# Designing a nanobody against a universal stress protein

The target is a universal stress protein from Rhabdothermincola, possibly a single domain of it.

Target sequence: MNRVIVGVDGSDGSRAALRWAASEAERWGAPLVAVWAWEFSPLIVATNAPTEIEELSQAVAQRLRETLVEELGEDGADRVEAHVVEGTPVRALLDQAGADDLIVVGSRGYGGFKGALLGSVSQQVVHYAPCPVTVVRAAGR

The site spans a strand carrying W36 and W38, helices bearing L43, I44, L56 and R63, and loops around D9, E39 and Y110. The binder is a 114-residue nanobody, numbered sequentially rather than by an antibody scheme.

Starting sequence: DVQLQESGGGLVQAGGSLRLSCAASGSTDGILLRGWWRQAPGKEREFVARINYKGSIKLADSVKGRFTISIDSAENTLALQMNRLKPEDTAVYYCFAFRGRIYWGQGTQVTVSS

Modelled complex:
Amino acid sequence: MNRVIVGVDGSDGSRAALRWAASEAERWGAPLVAVWAWEFSPLIVATNAPTEIEELSQAVAQRLRETLVEELGEDGADRVEAHVVEGTPVRALLDQAGADDLIVVGSRGYGGFKGALLGSVSQQVVHYAPCPVTVVRAAGR
Amino acid sequence: DVQLQESGGGLVQAGGSLRLSCAASGSTDGILLRGWWRQAPGKEREFVARINYKGSIKLADSVKGRFTISIDSAENTLALQMNRLKPEDTAVYYCFAFRGRIYWGQGTQVTVSS
Repeated sequence: MNRVIVGVDGSDGSRAALRWAASEAERWGAPLVAVWAWEFSPLIVATNAPTEIEELSQAVAQRLRETLVEELGEDGADRVEAHVVEGTPVRALLDQAGADDLIVVGSRGYGGFKGALLGSVSQQVVHYAPCPVTVVRAAGR
Repeated sequence: DVQLQESGGGLVQAGGSLRLSCAASGSTDGILLRGWWRQAPGKEREFVARINYKGSIKLADSVKGRFTISIDSAENTLALQMNRLKPEDTAVYYCFAFRGRIYWGQGTQVTVSS
């Protein structure tokens, strides 16, 4: 196992996935890579000036750092290789991963509806990943 | 996850006023944008107003001077004050929040009769 790669979006599901991925990375002595994809939605573009878009990008990066600290503590967060990537979560995760990696995602995080077994991100990652994928359910679910 | 709940919609005569509210349940930490879109029957969803995390406000041209967007800091609720309403303002109004992705409310109906 080369690296553990986890998708993070601030949701409860992604936070559970982050905690599981951190434990797994530690168990194997593998690096942990956290990826936060943010979508450049036409709705966001239409309602913000270019300088405001840049500020939003910086704010997303700060939010990723805060999420890592909240879940893993300062020392844990310092050991994570963190990436903010513009694009879809699926593309961001698949572009990051190689065959010797492990991808970790929450079961539902990015817009899934209640009652669905898996959200669209986890379904597509499982289908197309070049490596093993772990899908983590939120605690108590 | 954030759940958004709109309130304050209803029927009002042209020239009247309504105030919409949007309450968030769950954590609101890290919300970067909040605002309103609306959708009239048979039309695409249309931007109305938004306020960002620094307090910067943008309004659609069609509502400038009539609508005001604000955040109630005591209750951390988003508000849309709608004055001098026109029949053209009739729509379902949706609250949204952006925190890495967009979260939508269920919508509240506003009907402006002539």

All structures and binding outcomes here are computed predictions, not measurements. Every mutation is in the binder, and each mutant is compared with the parent sequence, the best design up to that point.

## 1. R99Y

What does R99Y do in CDR3?

It brings a predicted gain and becomes the parent sequence. Arginine only grazes target D9, and tyrosine only grazes target W36. Binder F98 adds contact with target F40, while binder L33 shifts from target L56 to I44, so the benefit may be indirect.

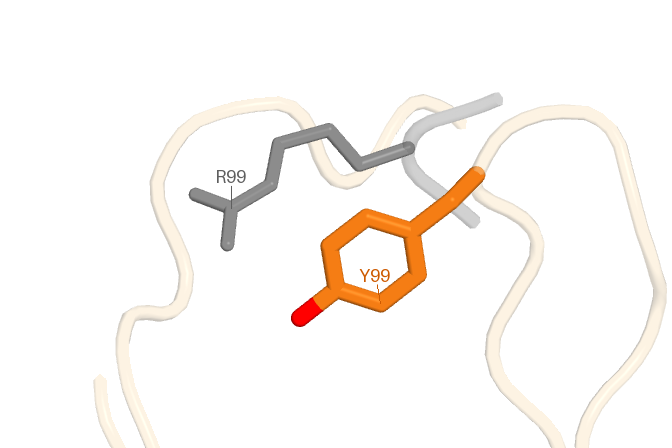
R99Y is shown with the old side chain gray and the new one orange; target residues, blue in these close-ups, are too distant to appear here. Each close-up shows one of several predicted models, with close polar atoms joined by dashes; some don't hold up in repeat predictions, and the text doesn't count them.

## 2. L33N/Y53R

How does L33N/Y53R, spanning CDR1 and CDR2, fare?

The modelled interface deteriorates sharply, with no reliable pose. In the parent sequence, L33 meets target I44, while Y53 lies against target L56 and A59 and hydrogen-bonds to E55's backbone. Polar replacements probably suit these nonpolar contacts poorly, though their effects cannot be separated.

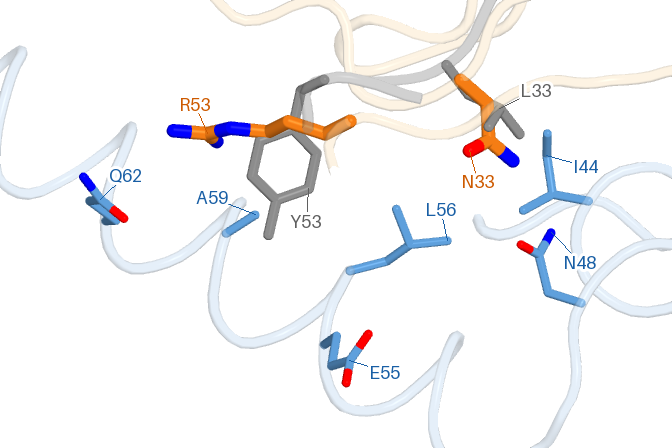
L33N/Y53R is shown with target I44, E55, L56 and A59.

## 3. Y53D

What happens with Y53D alone in CDR2?

The result is a predicted loss, and the binder cannot be placed confidently. Aspartate is likely too short to cover target L56 and A59, and would bring negative charge near target E55.

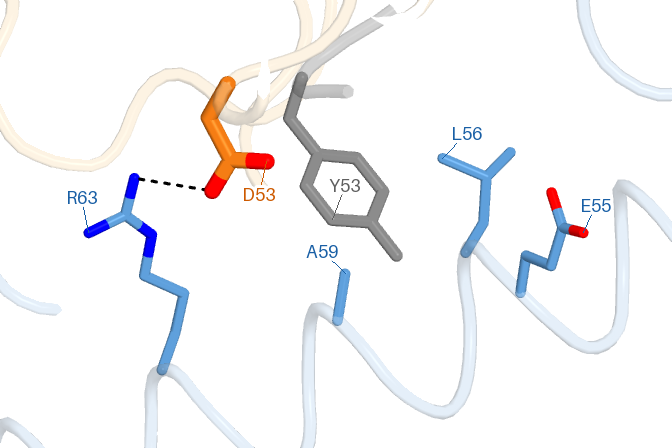
Y53D is shown with target E55, L56 and A59.

## 4. R50Y/I102T

What follows from R50Y/I102T in CDR2 and CDR3?

The modelled interface deteriorates, leaving the pose uncertain. R50 had hydrogen-bonded to target N48 and formed a salt bridge with E52, while I102 rested against target S41 and I44. Losing either the charge or the nonpolar bulk could be responsible.

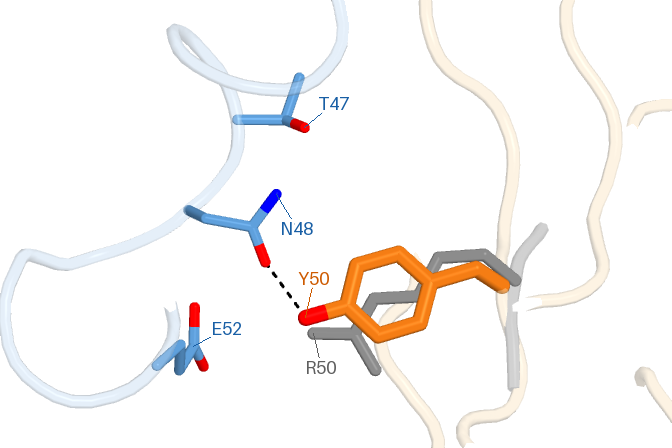
R50Y is shown with target T47, N48 and E52.

## 5. S27Q

How does S27Q in CDR1 compare?

The modelled interface improves, and this mutant becomes the parent sequence. Serine has no steady contact, whereas the longer glutamine brushes target G10, S11 and Y110. Binder L33 also regains target L56. The extra reach plausibly helps, although the new loop contacts are light.

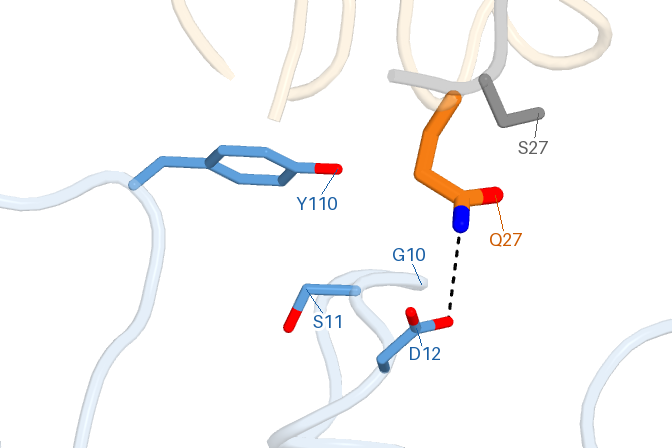
S27Q is shown with target G10, S11 and Y110.

## 6. I102P/Y103V

What comes of I102P/Y103V in CDR3?

This pair gives a predicted loss. Isoleucine sits against target L43 and I44, but proline merely skims E39. Neither residue at 103 makes steady contact. Binder L33 loses target I44 and binder F98 loses target F40, suggesting looser nonpolar packing, with the blame unassigned.

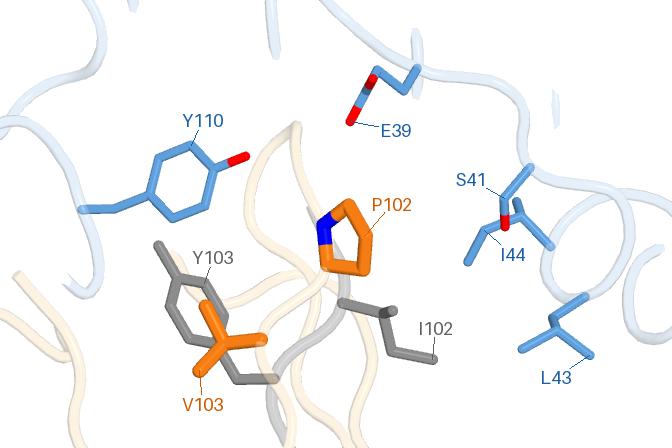
I102P/Y103V is shown with target E39, L43, I44 and Y110.

## 7. Q27N/L33H

How does CDR1 respond to Q27N/L33H?

A large predicted loss follows, without a dependable pose. Asparagine shortens the side chain that brushed the target loops, and histidine puts a polar ring where leucine met target I44 and L56. Either could contribute.

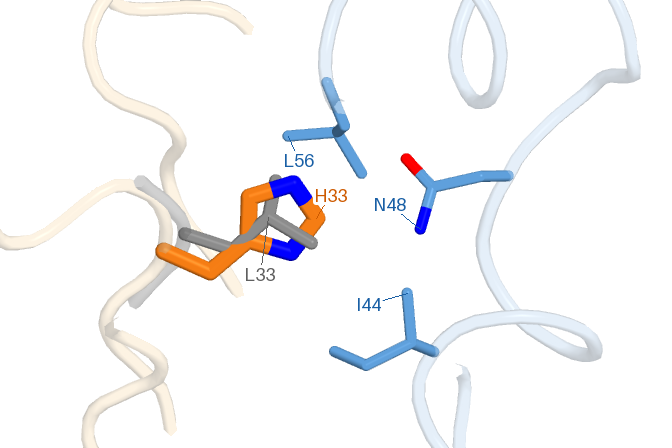
L33H is shown with target I44, N48 and L56.

## 8. K58T/Y99K

What is the effect of K58T/Y99K in CDR2 and CDR3?

The modelled interface deteriorates greatly, and no convincing pose emerges. In the parent sequence, K58 leans on target T47 and Y99 now rests against target W36. Threonine's shorter reach or the missing aromatic ring might explain this.

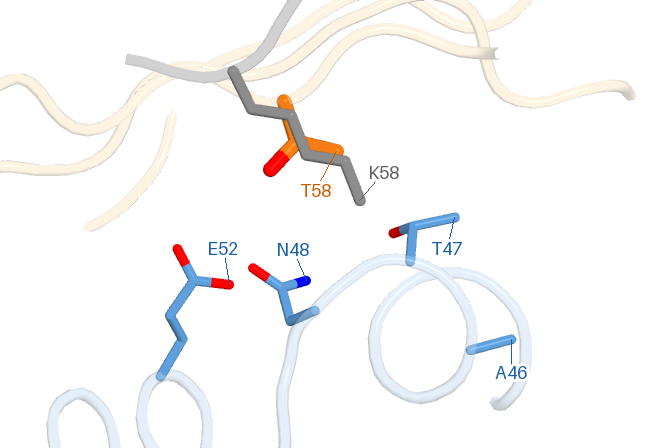
K58T is shown with target A46, T47, N48 and E52.

## 9. Y103V

What does Y103V do by itself in CDR3?

It produces a predicted loss. Neither side chain contacts the target steadily, but binder L33 loses target L56. Tyrosine may support the binder's own shape; direct contacts do not explain the result.

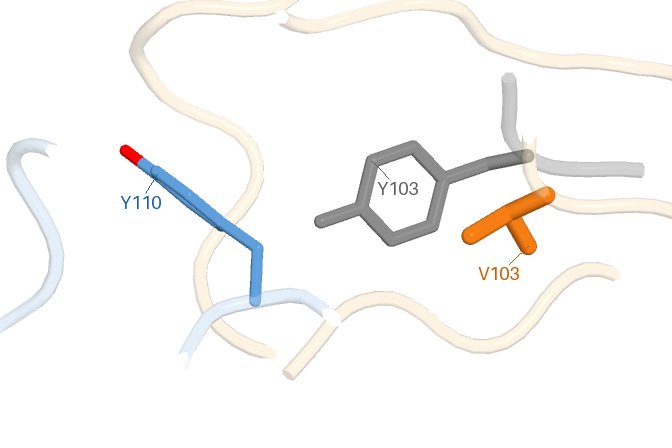
Y103V is shown with target Y110.

## 10. G30F/K54R

Where does G30F/K54R, in CDR1 and CDR2, lead?

It yields a large predicted gain and is carried forward as the parent sequence. Glycine hardly reaches target R63, whereas phenylalanine nestles among W36, W38, A59, V60 and R63. Binder L32 gives up target A59, and position 54 has no steady contact before or after. Filling this largely hydrophobic patch is the likely explanation, although G30F is not tested alone.

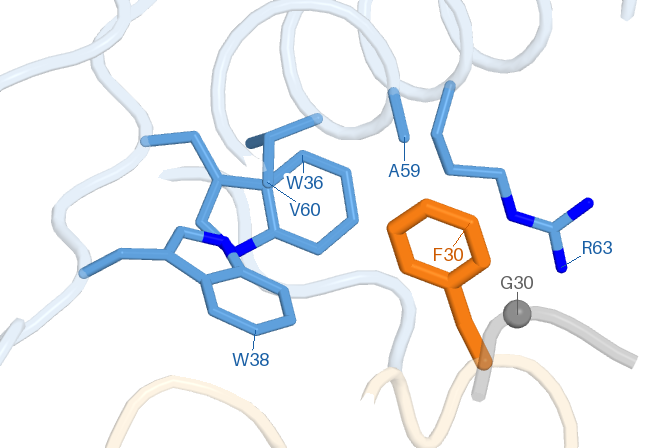
G30F is shown with target W36, W38, A59, V60 and R63.

## 11. L32R

How does L32R in CDR1 perform?

The modelled interface deteriorates severely, with no trustworthy pose. Leucine lies against target W38 and L56, where arginine would probably have to bury its charge without a partner.

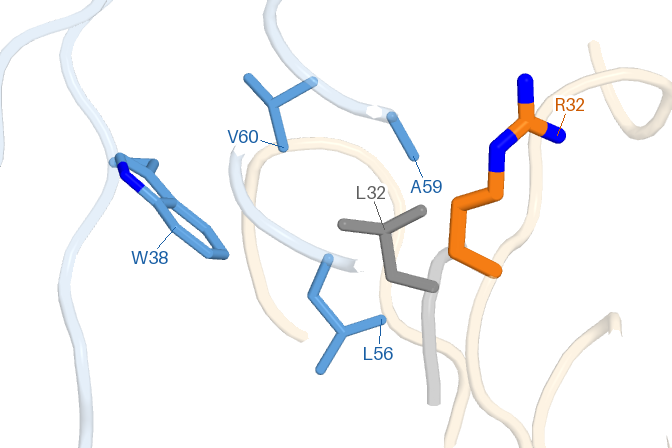
L32R is shown with target W38, L56, A59 and V60.

## 12. Y103K

What results from Y103K in CDR3?

The predicted loss is large. Tyrosine now grazes target Y110, while lysine makes no steady contact. Elsewhere, binder D29 trades its salt bridge with target R63 for a backbone hydrogen bond, binder F30 exchanges target W38 for G10, and binder D1 loses target G111. As with valine, the effect seems indirect.

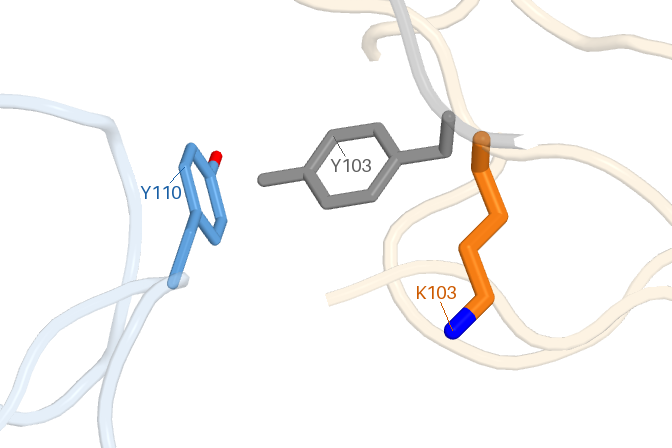
Y103K is shown with target Y110.

## 13. L33A

What does L33A change in CDR1?

The modelled interface deteriorates. Leucine touches target I44, N48 and L56, but alanine holds none of them. Together with the asparagine and histidine mutants, this suggests a need for both size and nonpolar character.

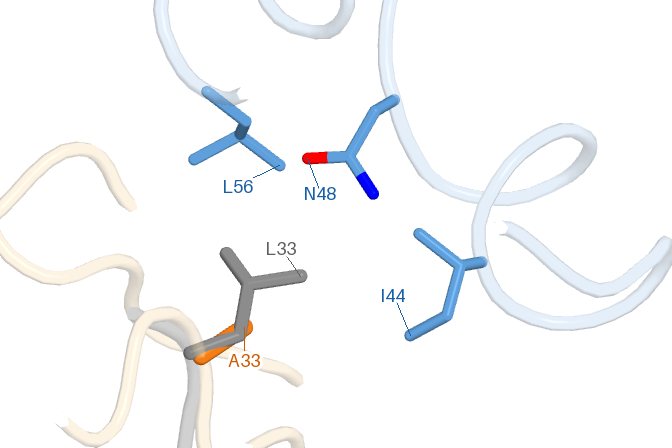
L33A is shown with target I44, N48 and L56.

## 14. Q27S/G100N

How does Q27S/G100N, across CDR1 and CDR3, turn out?

It gives a predicted loss. Glutamine by now hydrogen-bonds to the backbone of target D9 and touches S11; serine meets target Y110 instead. Asparagine keeps glycine's backbone hydrogen bond with target E39. Binder F30 loses target W38, and contacts gained by binder D1 and L32 evidently do not compensate. Neither mutation is isolated here.

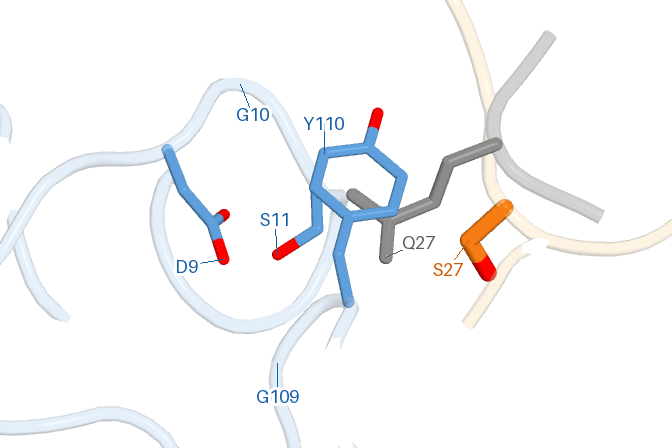
Q27S is shown with target D9, G10, S11 and Y110.

## 15. G100S

What happens with G100S in CDR3?

The modelled interface deteriorates markedly. Serine retains the backbone bond to target E39 and adds contact with W38, yet binder D1, Q27 and D29 lose their links to target G111, D9 and R63, respectively. A side chain here may disturb the fit, which is also consistent with the asparagine mutant.

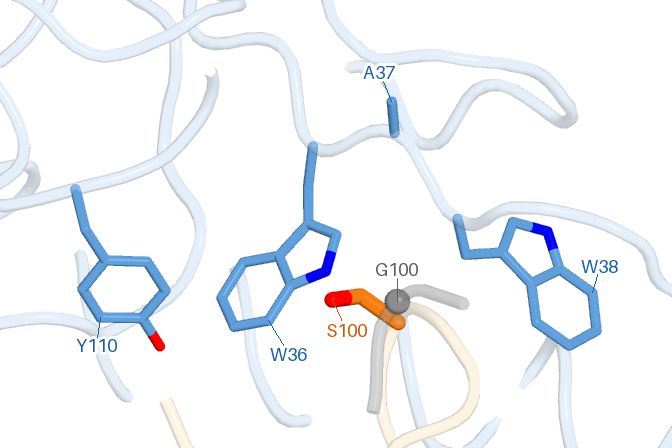
G100S is shown with target W36, A37, W38 and Y110.

## 16. F98L

What is the outcome of F98L in CDR3?

It causes a large predicted loss. Phenylalanine spans target W38, E39, F40 and I44, while leucine only skims the first two. Binder D1, Q27 and F30 also lose contacts. The broad ring apparently fills space that a smaller hydrophobic residue cannot.

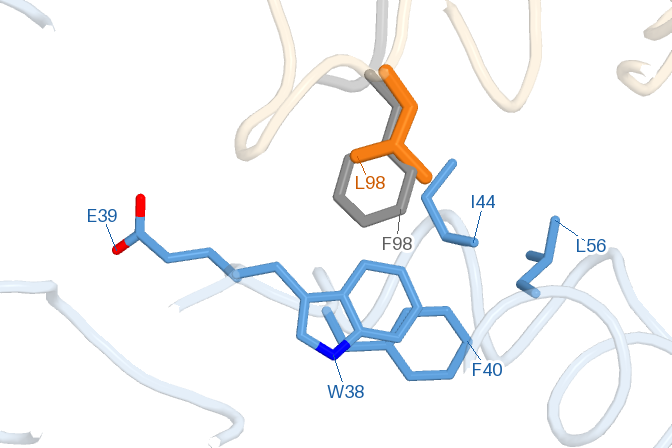
F98L is shown with target W38, E39, F40 and I44.

## 17. D29S/Y53F

How does D29S/Y53F, in CDR1 and CDR2, fare?

The modelled interface deteriorates substantially. The salt bridge from D29 to target R63 dwindles to a faint touch, while F53 keeps target L56 and A59 and adds E55. Binder L32 and Y99 gain contacts, but Q27 loses its bond to target D9, and F30 loses target W38 and A59. The missing charge is a plausible cause, though Y53F may contribute.

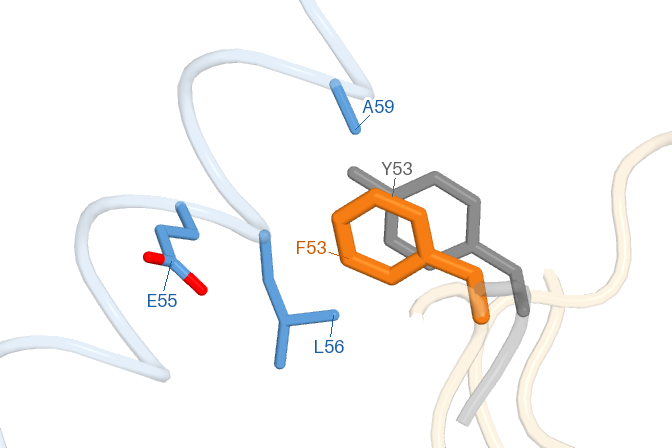
Y53F is shown with target E55, L56 and A59.

## What the predictions favor

The best design is mutant 10, carrying S27Q/G30F/K54R/R99Y. It shows a large predicted gain over the start and has a confidently modelled interface.

Final sequence: DVQLQESGGGLVQAGGSLRLSCAASGQTDFILLRGWWRQAPGKEREFVARINYRGSIKLADSVKGRFTISIDSAENTLALQMNRLKPEDTAVYYCFAFYGRIYWGQGTQVTVSS

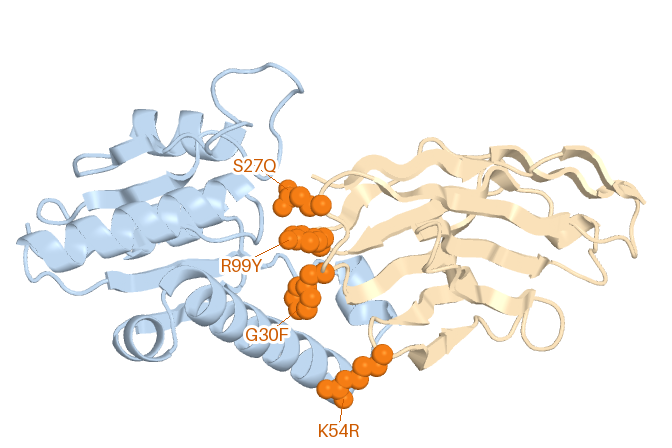
The final complex shows the target in pale blue, the binder in pale orange and the mutated side chains as orange spheres.

The predictions favor a hydrophobic center: aromatic rings at binder positions 30 and 98 and leucine at 32, all against target W38, with L33 bridging target I44 and L56. Binder Y53 covers target L56 and A59, and Y99 meets target W36 and Y110. Binder I102 and the unmutated framework residues W37 and W104 cover target L43.

Around this center, they favor matched polar partners: binder D29 with target R63, binder R50 with target N48 and E52, and a long glutamine at 27 reaching the backbone of target D9. Support for D29, R50 and I102 comes only from contacts and paired mutations.

Changes to avoid, on these predictions, are charge at 32 or 53, small or polar residues at 33, a smaller side chain at 98, adding a side chain at G100, and replacing Y103, which appears to matter despite its scant contact with the target.